# Antibody replacements at the surface of an XRE-family regulator

The target was a transcriptional regulator with an XRE-family HTH domain, from Streptosporangiaceae.

Target sequence: MTTRQVVAPGRLNQNPKAVRRQRLIAGLSQKALAEKAGVSANHMCNIERGHRSASVEMLHRIATALECDIEGLLAE

Starting antibody Fv, with heavy (HC) and light (LC) chains each numbered sequentially: VH: QVQLQESGPELVKPGASVKISCKASGYTSTNAANSWVKQSNGKSLEWIGIIFTQRGKTNYNQKFKGKATLTVDQASSTAYMQLNSLTSEDSAVYYCVRKDIISDPKFYWGQGTTLTVSS VL: DIVLTQSPSSIYASLGERVTLTCKASQDIYGLLNWFQQKPGKSPKTLIYRADELKDGVPSRFSGGGSGQDYSLTISSLEFEDIGIYYCLQYVKYPYTFGGGTRLEIK

Structure prediction before any mutation:
Amino acid sequence: MTTRQVVAPGRLNQNPKAVRRQRLIAGLSQKALAEKAGVSANHMCNIERGHRSASVEMLHRIATALECDIEGLLAE
Amino acid sequence: QVQLQESGPELVKPGASVKISCKASGYTSTNAANSWVKQSNGKSLEWIGIIFTQRGKTNYNQKFKGKATLTVDQASSTAYMQLNSLTSEDSAVYYCVRKDIISDPKFYWGQGTTLTVSS
Amino acid sequence: DIVLTQSPSSIYASLGERVTLTCKASQDIYGLLNWFQQKPGKSPKTLIYRADELKDGVPSRFSGGGSGQDYSLTISSLEFEDIGIYYCLQYVKYPYTFGGGTRLEIK
Repeated sequence: MTTRQVVAPGRLNQNPKAVRRQRLIAGLSQKALAEKAGVSANHMCNIERGHRSASVEMLHRIATALECDIEGLLAE
Repeated sequence: QVQLQESGPELVKPGASVKISCKASGYTSTNAANSWVKQSNGKSLEWIGIIFTQRGKTNYNQKFKGKATLTVDQASSTAYMQLNSLTSEDSAVYYCVRKDIISDPKFYWGQGTTLTVSS
Repeated sequence: DIVLTQSPSSIYASLGERVTLTCKASQDIYGLLNWFQQKPGKSPKTLIYRADELKDGVPSRFSGGGSGQDYSLTISSLEFEDIGIYYCLQYVKYPYTFGGGTRLEIK
């Protein structure tokens, strides 16, 4: 059985600093971005802190809310 | 369901400009993006650019910079593409393609607008 | 720009045959690939999104797969209504790009 895919810090789909940077460029609070992307505020916070990995689906919604492509949010 | 209705076929002379519209109806989010796609002679599809409906932010394929200008009227849920300095190479079917932030990235397609540029 | 290479360019197959189309990306696209079908005289419509998610209303004989740079669309048992051109699209990086298409016809 594949357990729920909780990625430890350092093995994330997203680059947490890039997500934060793009959010700040867009002028959005974490709460406002979470609302726009259809993500819980807690989950958004954890994504930006690098405590949880965002699914590719979730990153696509976040990228759309930030009006950028997803490549800019992906881990290197 | 989102439905997209494009403006009707256009027959224009070389050197003219044309503005194609794409009206969204049904359930739509204020967080959406409209892309435009060119298909010539049933060949490969080419992405022209995207415009986000809230702030009007755009990103263009470099090939179409200067050729295409994208705008939106959020009040009427209508996206527009203006094509300038038309030549026969611009003759194609143009599709509007919409994604809604809350729905999946399924990309809803308009019916297409046929543009014919002839002398 | 990310180049998507579709193969084969054309398929002639019999009703009931299993058909597989491929789409190869010039770089990792992280499964952010959709498949569209364009029937003659019609606009494209989405069959599969995010590489392997079947859009509601699409027959279960369609499936998608792959990861990284290599993706495929499979029709488990070809039907007459499946005639058309199939395109892949990446939406990782601007400009978004399409494959050149695979034309599917019935023998």

All structures and binding outcomes described here were predicted computationally, and none was measured.

## The heavy-chain loops around target Thr64

The first design changed HC Ile101 to Tyr and LC Arg50 to Glu. The isoleucine had rested against target Thr64 and Ala65, while the arginine formed a salt bridge with target Glu57. Judged against the starting antibody, the predicted hold on the target was far looser, and both replacements were discarded. No reliable binding geometry emerged. Crowding by the ring and repulsion between glutamates were plausible causes, but could not be separated.

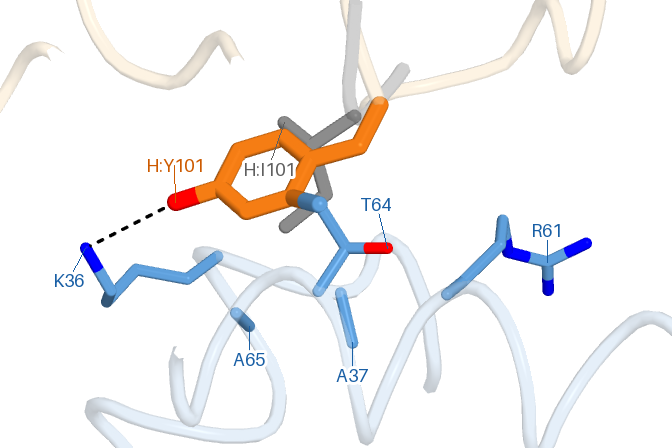
HC Ile101 to Tyr beside target Thr64 and Ala65, with the old side chain gray, the new one orange and target residues blue. The close-ups each come from a single predicted structure, whose polar contacts are dashed; the description keeps to bonds found in a majority of the models.

The next design changed HC Gln54 to Gly, removing a CDR-H2 side chain that had hydrogen-bonded to target Lys36. Swapping in glycine was predicted to give a stronger binder, which became the current lead. The glycine only grazed target Glu67, but HC Asn31 now lay against target Lys36, and HC Lys57 bonded to target Glu67 through its own backbone. A small, flexible residue may have let the neighbouring loops settle more favorably.

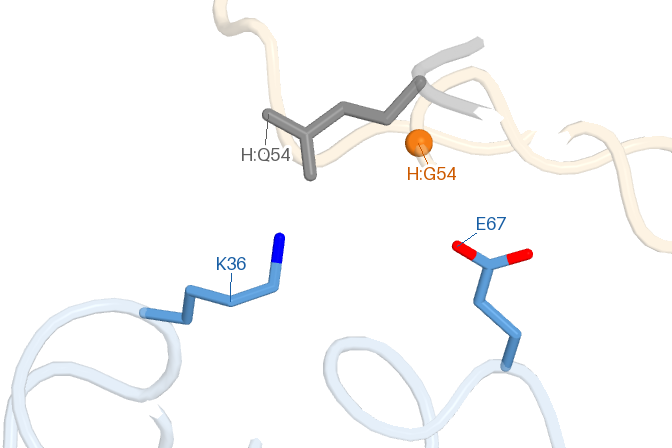
HC Gln54 to Gly, with target Lys36 and Glu67.

HC Asn31 to Val was then combined with HC Phe52 to Tyr. The asparagine, in CDR-H1, had hydrogen-bonded to target Lys36, and the phenylalanine had covered target Thr64 and Glu67. Once these replacements were made, the modelled grip was tighter than the current lead's, and both were kept. The valine contacted target Lys36, Thr64 and Ala65, the last of which HC Ile101 relinquished, while the tyrosine preserved the ring contacts. Broader nonpolar packing may have helped, although neither replacement was tested alone.

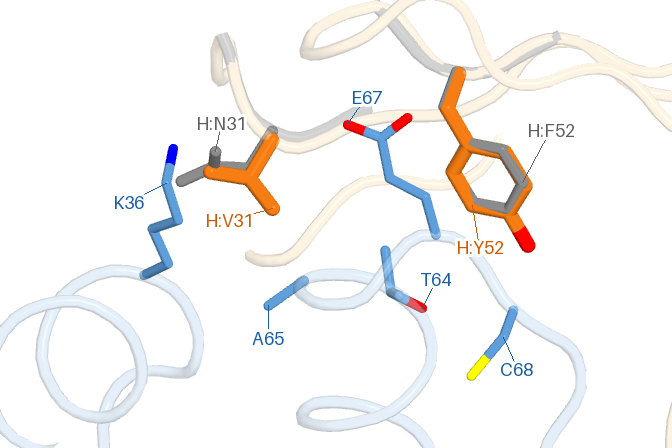
HC Asn31 to Val and HC Phe52 to Tyr, with target Lys36, Thr64, Ala65 and Glu67.

Another design paired HC Tyr52 to Arg with HC Ile101 to Tyr. Both old residues had touched target Thr64, with the tyrosine also reaching target Glu67 and the isoleucine target Arg61. The computed effect on binding was strongly unfavorable, so the current lead stood. The complex could not be placed with confidence. Tyrosine at HC position 101 had now accompanied two large losses, suggesting limited room, though removal of the ring at HC position 52 could also have contributed.

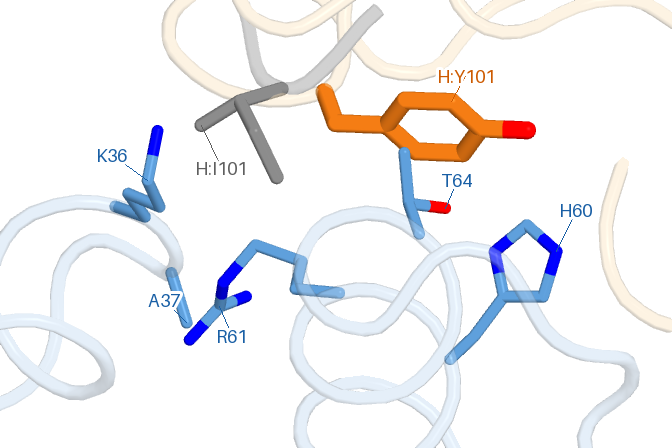
HC Ile101 to Tyr, laid onto the earlier design's pose, with target His60, Arg61 and Thr64.

HC Ile101 to Pro was tried with LC Tyr30 to Glu. The isoleucine had sat against target Arg61 and Thr64, and the CDR-L1 tyrosine against target Val56 and Leu74. Predicted affinity worsened greatly, and neither replacement was retained. Without a dependable structure, the cause remained uncertain. Proline might have distorted CDR-H3, while glutamate would have brought a charge to a hydrophobic patch.

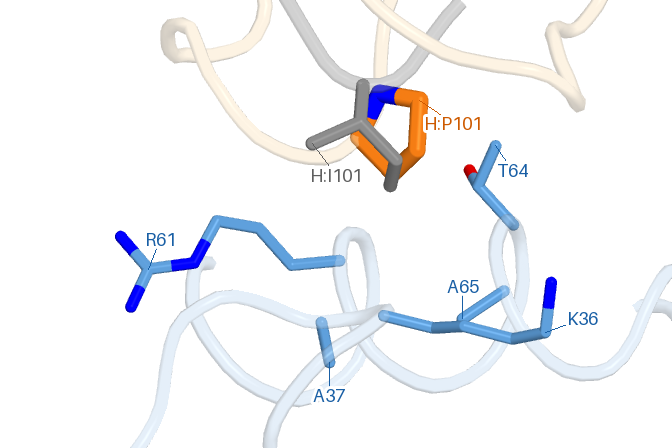
HC Ile101 to Pro, with target Ala37, Arg61 and Thr64.

## The target loop from Glu67 to Asp69

LC Tyr94 to Lys altered a CDR-L3 residue that had lain across target Cys68 and Asp69, bonding to the latter through its backbone. With this replacement applied, binding was expected to be sharply reduced, and the current lead was unchanged. The lysine formed a salt bridge with target Asp69 but lost the backbone bond and the cysteine contact. The charge pair apparently could not compensate for a poorer fit along the loop.

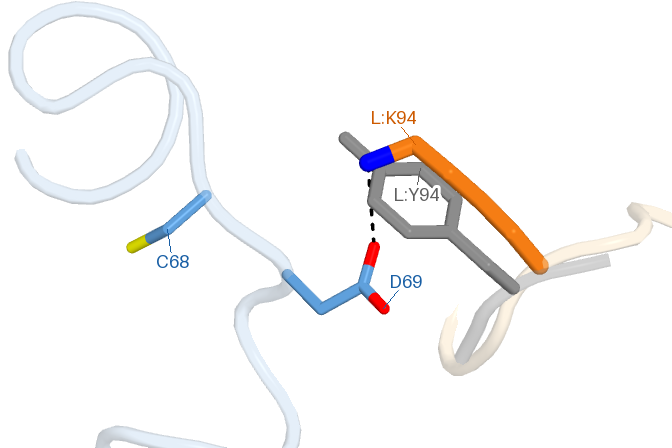
LC Tyr94 to Lys, with target Cys68 and Asp69.

The following design combined LC Tyr94 to Thr with HC Ser103 to Gly. The tyrosine had made the loop contacts just described, whereas the serine had no consistent partner. Relative to the current lead, the predicted hold was firmer, and both replacements were carried forward. The threonine kept the backbone bond to target Asp69 and added another hydrogen bond to it. LC Lys93 also reached that aspartate, the glycine brushed target Arg61, and HC Pro105 met target His60 and Arg61. A short hydroxyl side chain may have suited the loop, but the glycine could have shared the credit.

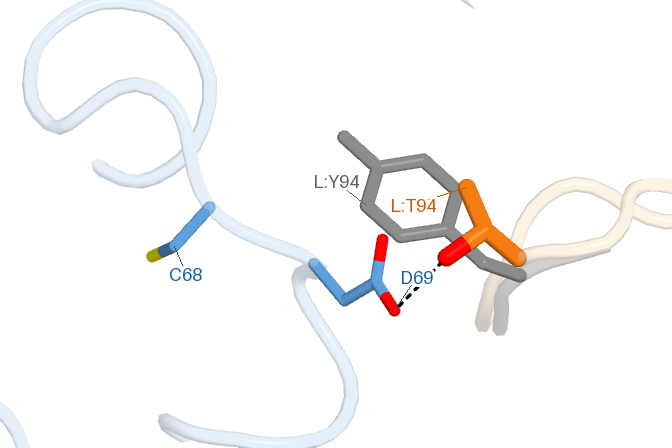
LC Tyr94 to Thr, with target Cys68 and Asp69.

HC Arg55 to Lys was paired with HC Gly56 to Ala. The arginine had contacted target Ala26 and Glu67 and bonded to the backbone of target Leu66, while the glycine lay at the edge of target Glu67. The swap left a weaker predicted binder and was not adopted. The lysine bonded to the backbone of target Ala26 instead and lacked the arginine's packing, and the alanine still made little contact. Either lost packing or a stiffer turn could have been responsible.

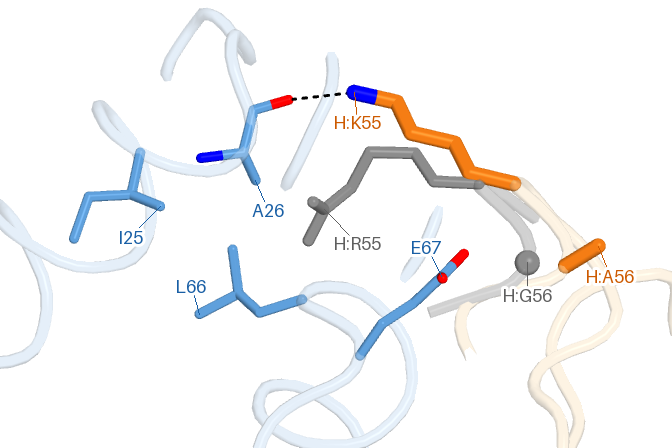
HC Arg55 to Lys and HC Gly56 to Ala, with target Ala26, Leu66 and Glu67.

## The surface spanning target His60, Thr64 and Ile70

HC Phe107 to Tyr and LC Tyr91 to His changed two rings near target His60, which the former had touched lightly and the latter more fully. Once both were made, the antibody was predicted to grip far more loosely than the current lead, which was retained. The new histidine still met target His60, but the new tyrosine had no stable contact, and LC Lys93 left target Asp69. These modest shifts did not explain so large a loss.

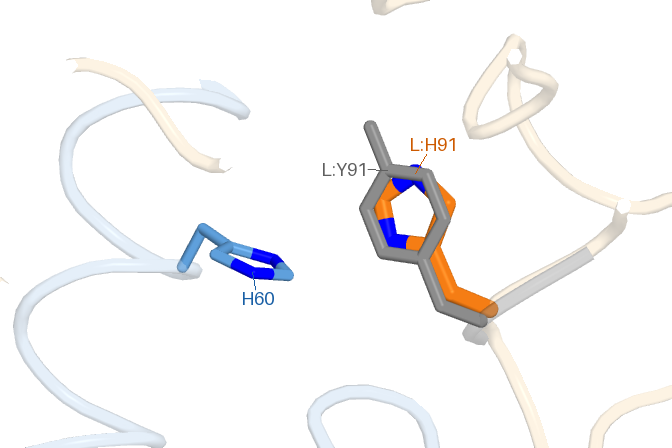
LC Tyr91 to His, with target His60.

HC Lys99 to Tyr was next combined with LC Val92 to Leu. The lysine had hydrogen-bonded to target His60 and Thr64. The valine had touched target Ile70 and Glu71, pairing backbones with the latter. The predicted effect on binding was favorable, and this design became the current lead. The tyrosine packed against the lysine's former partners without those hydrogen bonds, and the leucine paired backbones with both target Ile70 and Glu71. HC Tyr52 gained a bond to the backbone of target Cys68, and LC Tyr91 reached target Ile70, although HC Pro105 lost its contacts. Closer seating of both chains was a plausible joint effect.

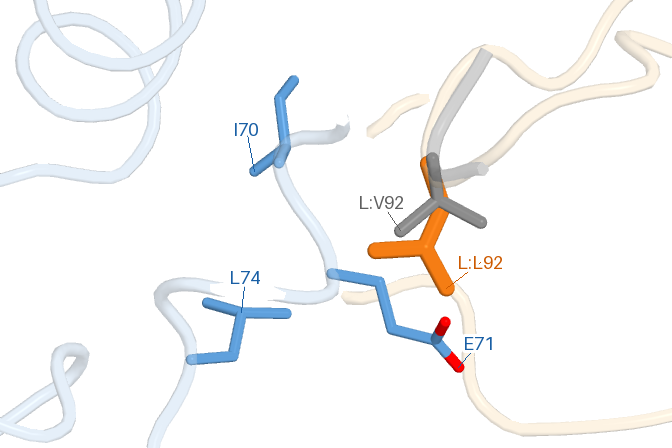
LC Val92 to Leu, with target Ile70, Glu71 and Leu74.

HC Ala32 to His enlarged a CDR-H1 residue that had scarcely reached target Thor64. Computed affinity was roughly maintained, and the current lead kept its alanine. The histidine made equally little contact, suggesting that this position lay at the margin of the interface.

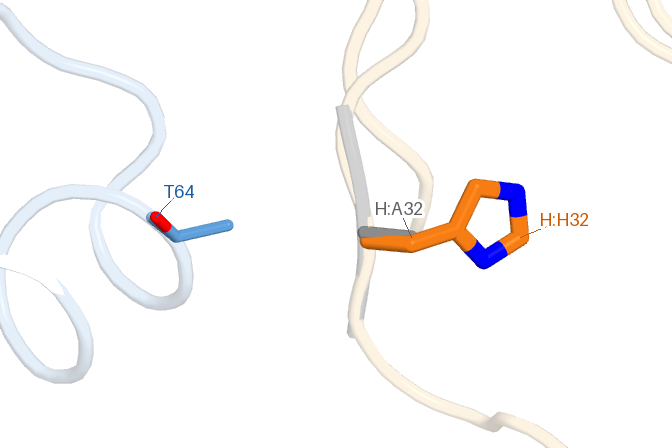
HC Ala32 to His, with target Thr64.

## The heavy-chain contacts from target His60 to Glu67

HC Tyr52 to Thr was tested with HC Gly54 to Tyr. The old ring had covered target Thr64 and Glu67 and bonded to the backbone of target Cys68, while the glycine made minimal contact. With the pair applied, binding was expected to be reduced, and both were dropped. The threonine engaged only target Glu67, and the new tyrosine spread over target Leu28, Lys36 and Glu67. Those added contacts apparently did not offset losing the original ring, the glycine's flexibility, or both.

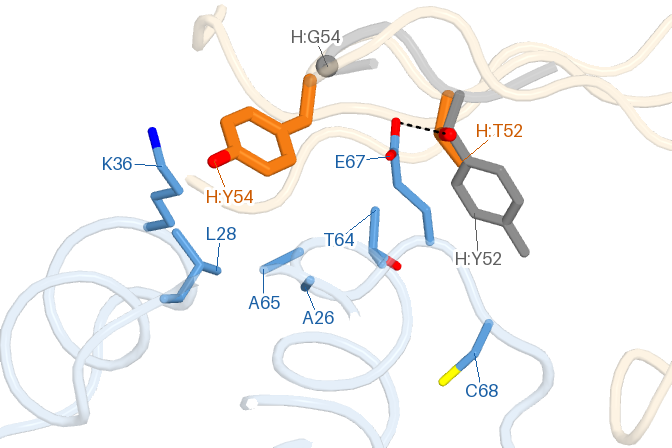
HC Tyr52 to Thr and HC Gly54 to Tyr, with target Leu28, Lys36, Thr64 and Glu67.

HC Tyr52 to Lys, made alone, replaced the same ring over target Thr64 and Glu67. Against the current lead, the modelled hold was far looser, and the tyrosine stayed. The lysine retained contacts with target Glu67 and Cys68 but not Thr64, and LC Leu92 lost both backbone bonds. A flat ring here seemed to help seat the whole antibody in a way that a flexible cation could not, even beside a glutamate.

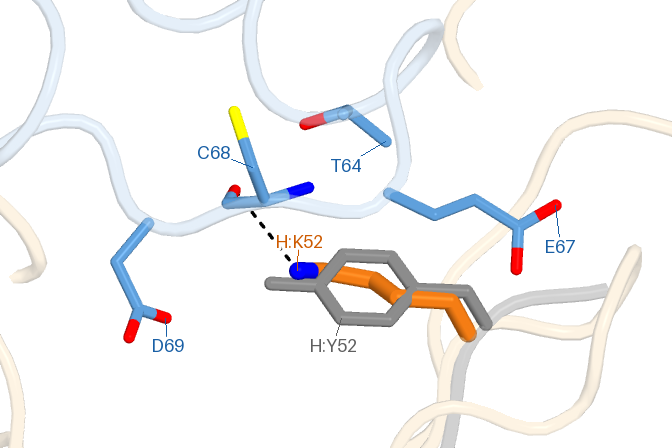
HC Tyr52 to Lys, with target Thr64, Glu67 and Cys68.

HC Arg55 to Phe and HC Lys57 to His replaced two basic residues that had flanked target Glu67 and bonded to it through their backbones. Swapping them in gave about as good a predicted binder, so the current lead remained. Both new residues preserved the packing and backbone bonds to that glutamate, and the phenylalanine also met target Leu28. Positive charge therefore appeared less important here than backbone placement and packing.

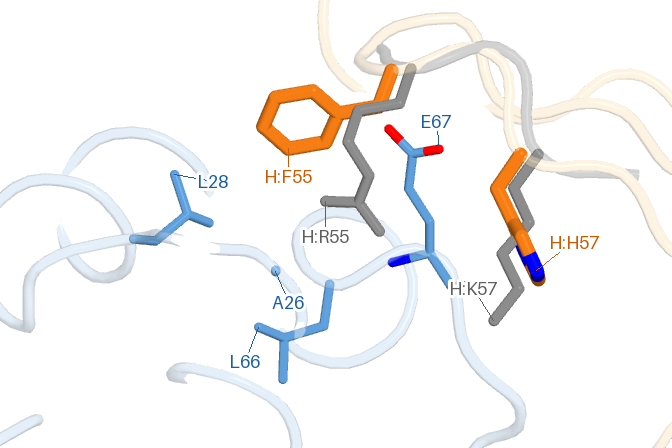
HC Arg55 to Phe and HC Lys57 to His, with target Ala26, Leu28, Leu66 and Glu67.

HC Ala32 to Val was combined with HC Tyr99 to Leu. The alanine had skimmed target Thr64, and the tyrosine had rested on target His60 and Thr64. With both made, the antibody was predicted to grip about as tightly as the current lead and did not displace it. The leucine covered the same two residues, while the valine found no lasting partner. Nonpolar bulk seemed sufficient at HC position 99, with or without a ring.

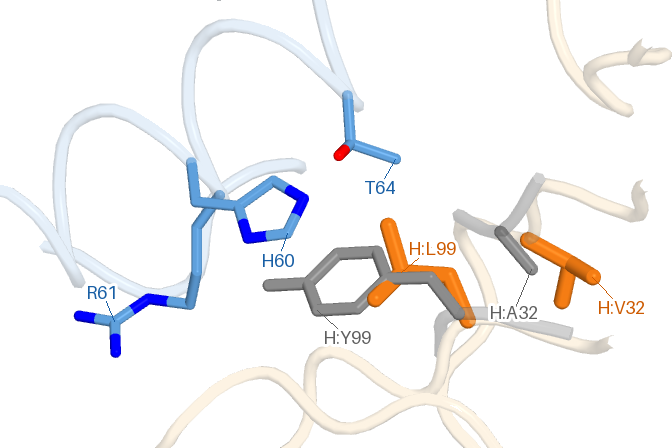
HC Tyr99 to Leu and HC Ala32 to Val, with target His60, Arg61 and Thr64.

## The interface as a whole

The best design was the one that introduced HC Tyr99 and LC Leu92. It also carried HC Val31, Tyr52, Gly54 and Gly103, together with LC Thr94, and was predicted to bind far better than the starting antibody.

Its sequence was: VH: QVQLQESGPELVKPGASVKISCKASGYTSTVAANSWVKQSNGKSLEWIGIIYTGRGKTNYNQKFKGKATLTVDQASSTAYMQLNSLTSEDSAVYYCVRYDIIGDPKFYWGQGTTLTVSS VL: DIVLTQSPSSIYASLGERVTLTCKASQDIYGLLNWFQQKPGKSPKTLIYRADELKDGVPSRFSGGGSGQDYSLTISSLEFEDIGIYYCLQYLKTPYTFGGGTRLEIK

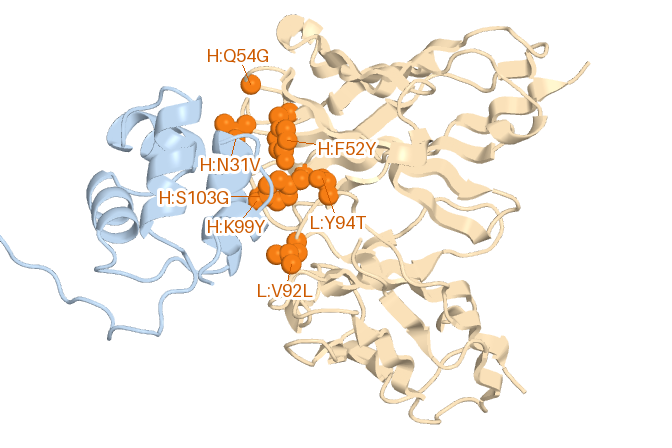
The whole final complex, with the target pale blue, the binder pale orange and side chains that differ from the start as orange spheres.

The predictions favored largely nonpolar packing on the target helix bearing His60, Arg61 and Thr64. This came from an aromatic ring at HC position 52, tyrosine or leucine at HC position 99, the compact HC Val31 and Ile101, and the rings of HC Phe107 and LC Tyr91. Nearby, LC Tyr30 and Leu32 covered hydrophobic target residues, and LC Arg50 met target Glu57.

Along target Glu67 to Glu71, the predictions favored backbone hydrogen bonds over added positive charge. CDR-H2 and CDR-L3 supplied these bonds, with glycine preferred at HC position 54, a large packing residue at HC position 55, and leucine and threonine at LC positions 92 and 94 in the best combination.

The clearest replacements to avoid were lysine at HC position 52 or LC position 94, each predicted to be very costly alone despite an acidic neighbour. Tyrosine or proline at HC position 101, glutamate at LC position 30 or 50, and HC Tyr107 with LC His91 were also disfavored, although that evidence came only from paired replacements.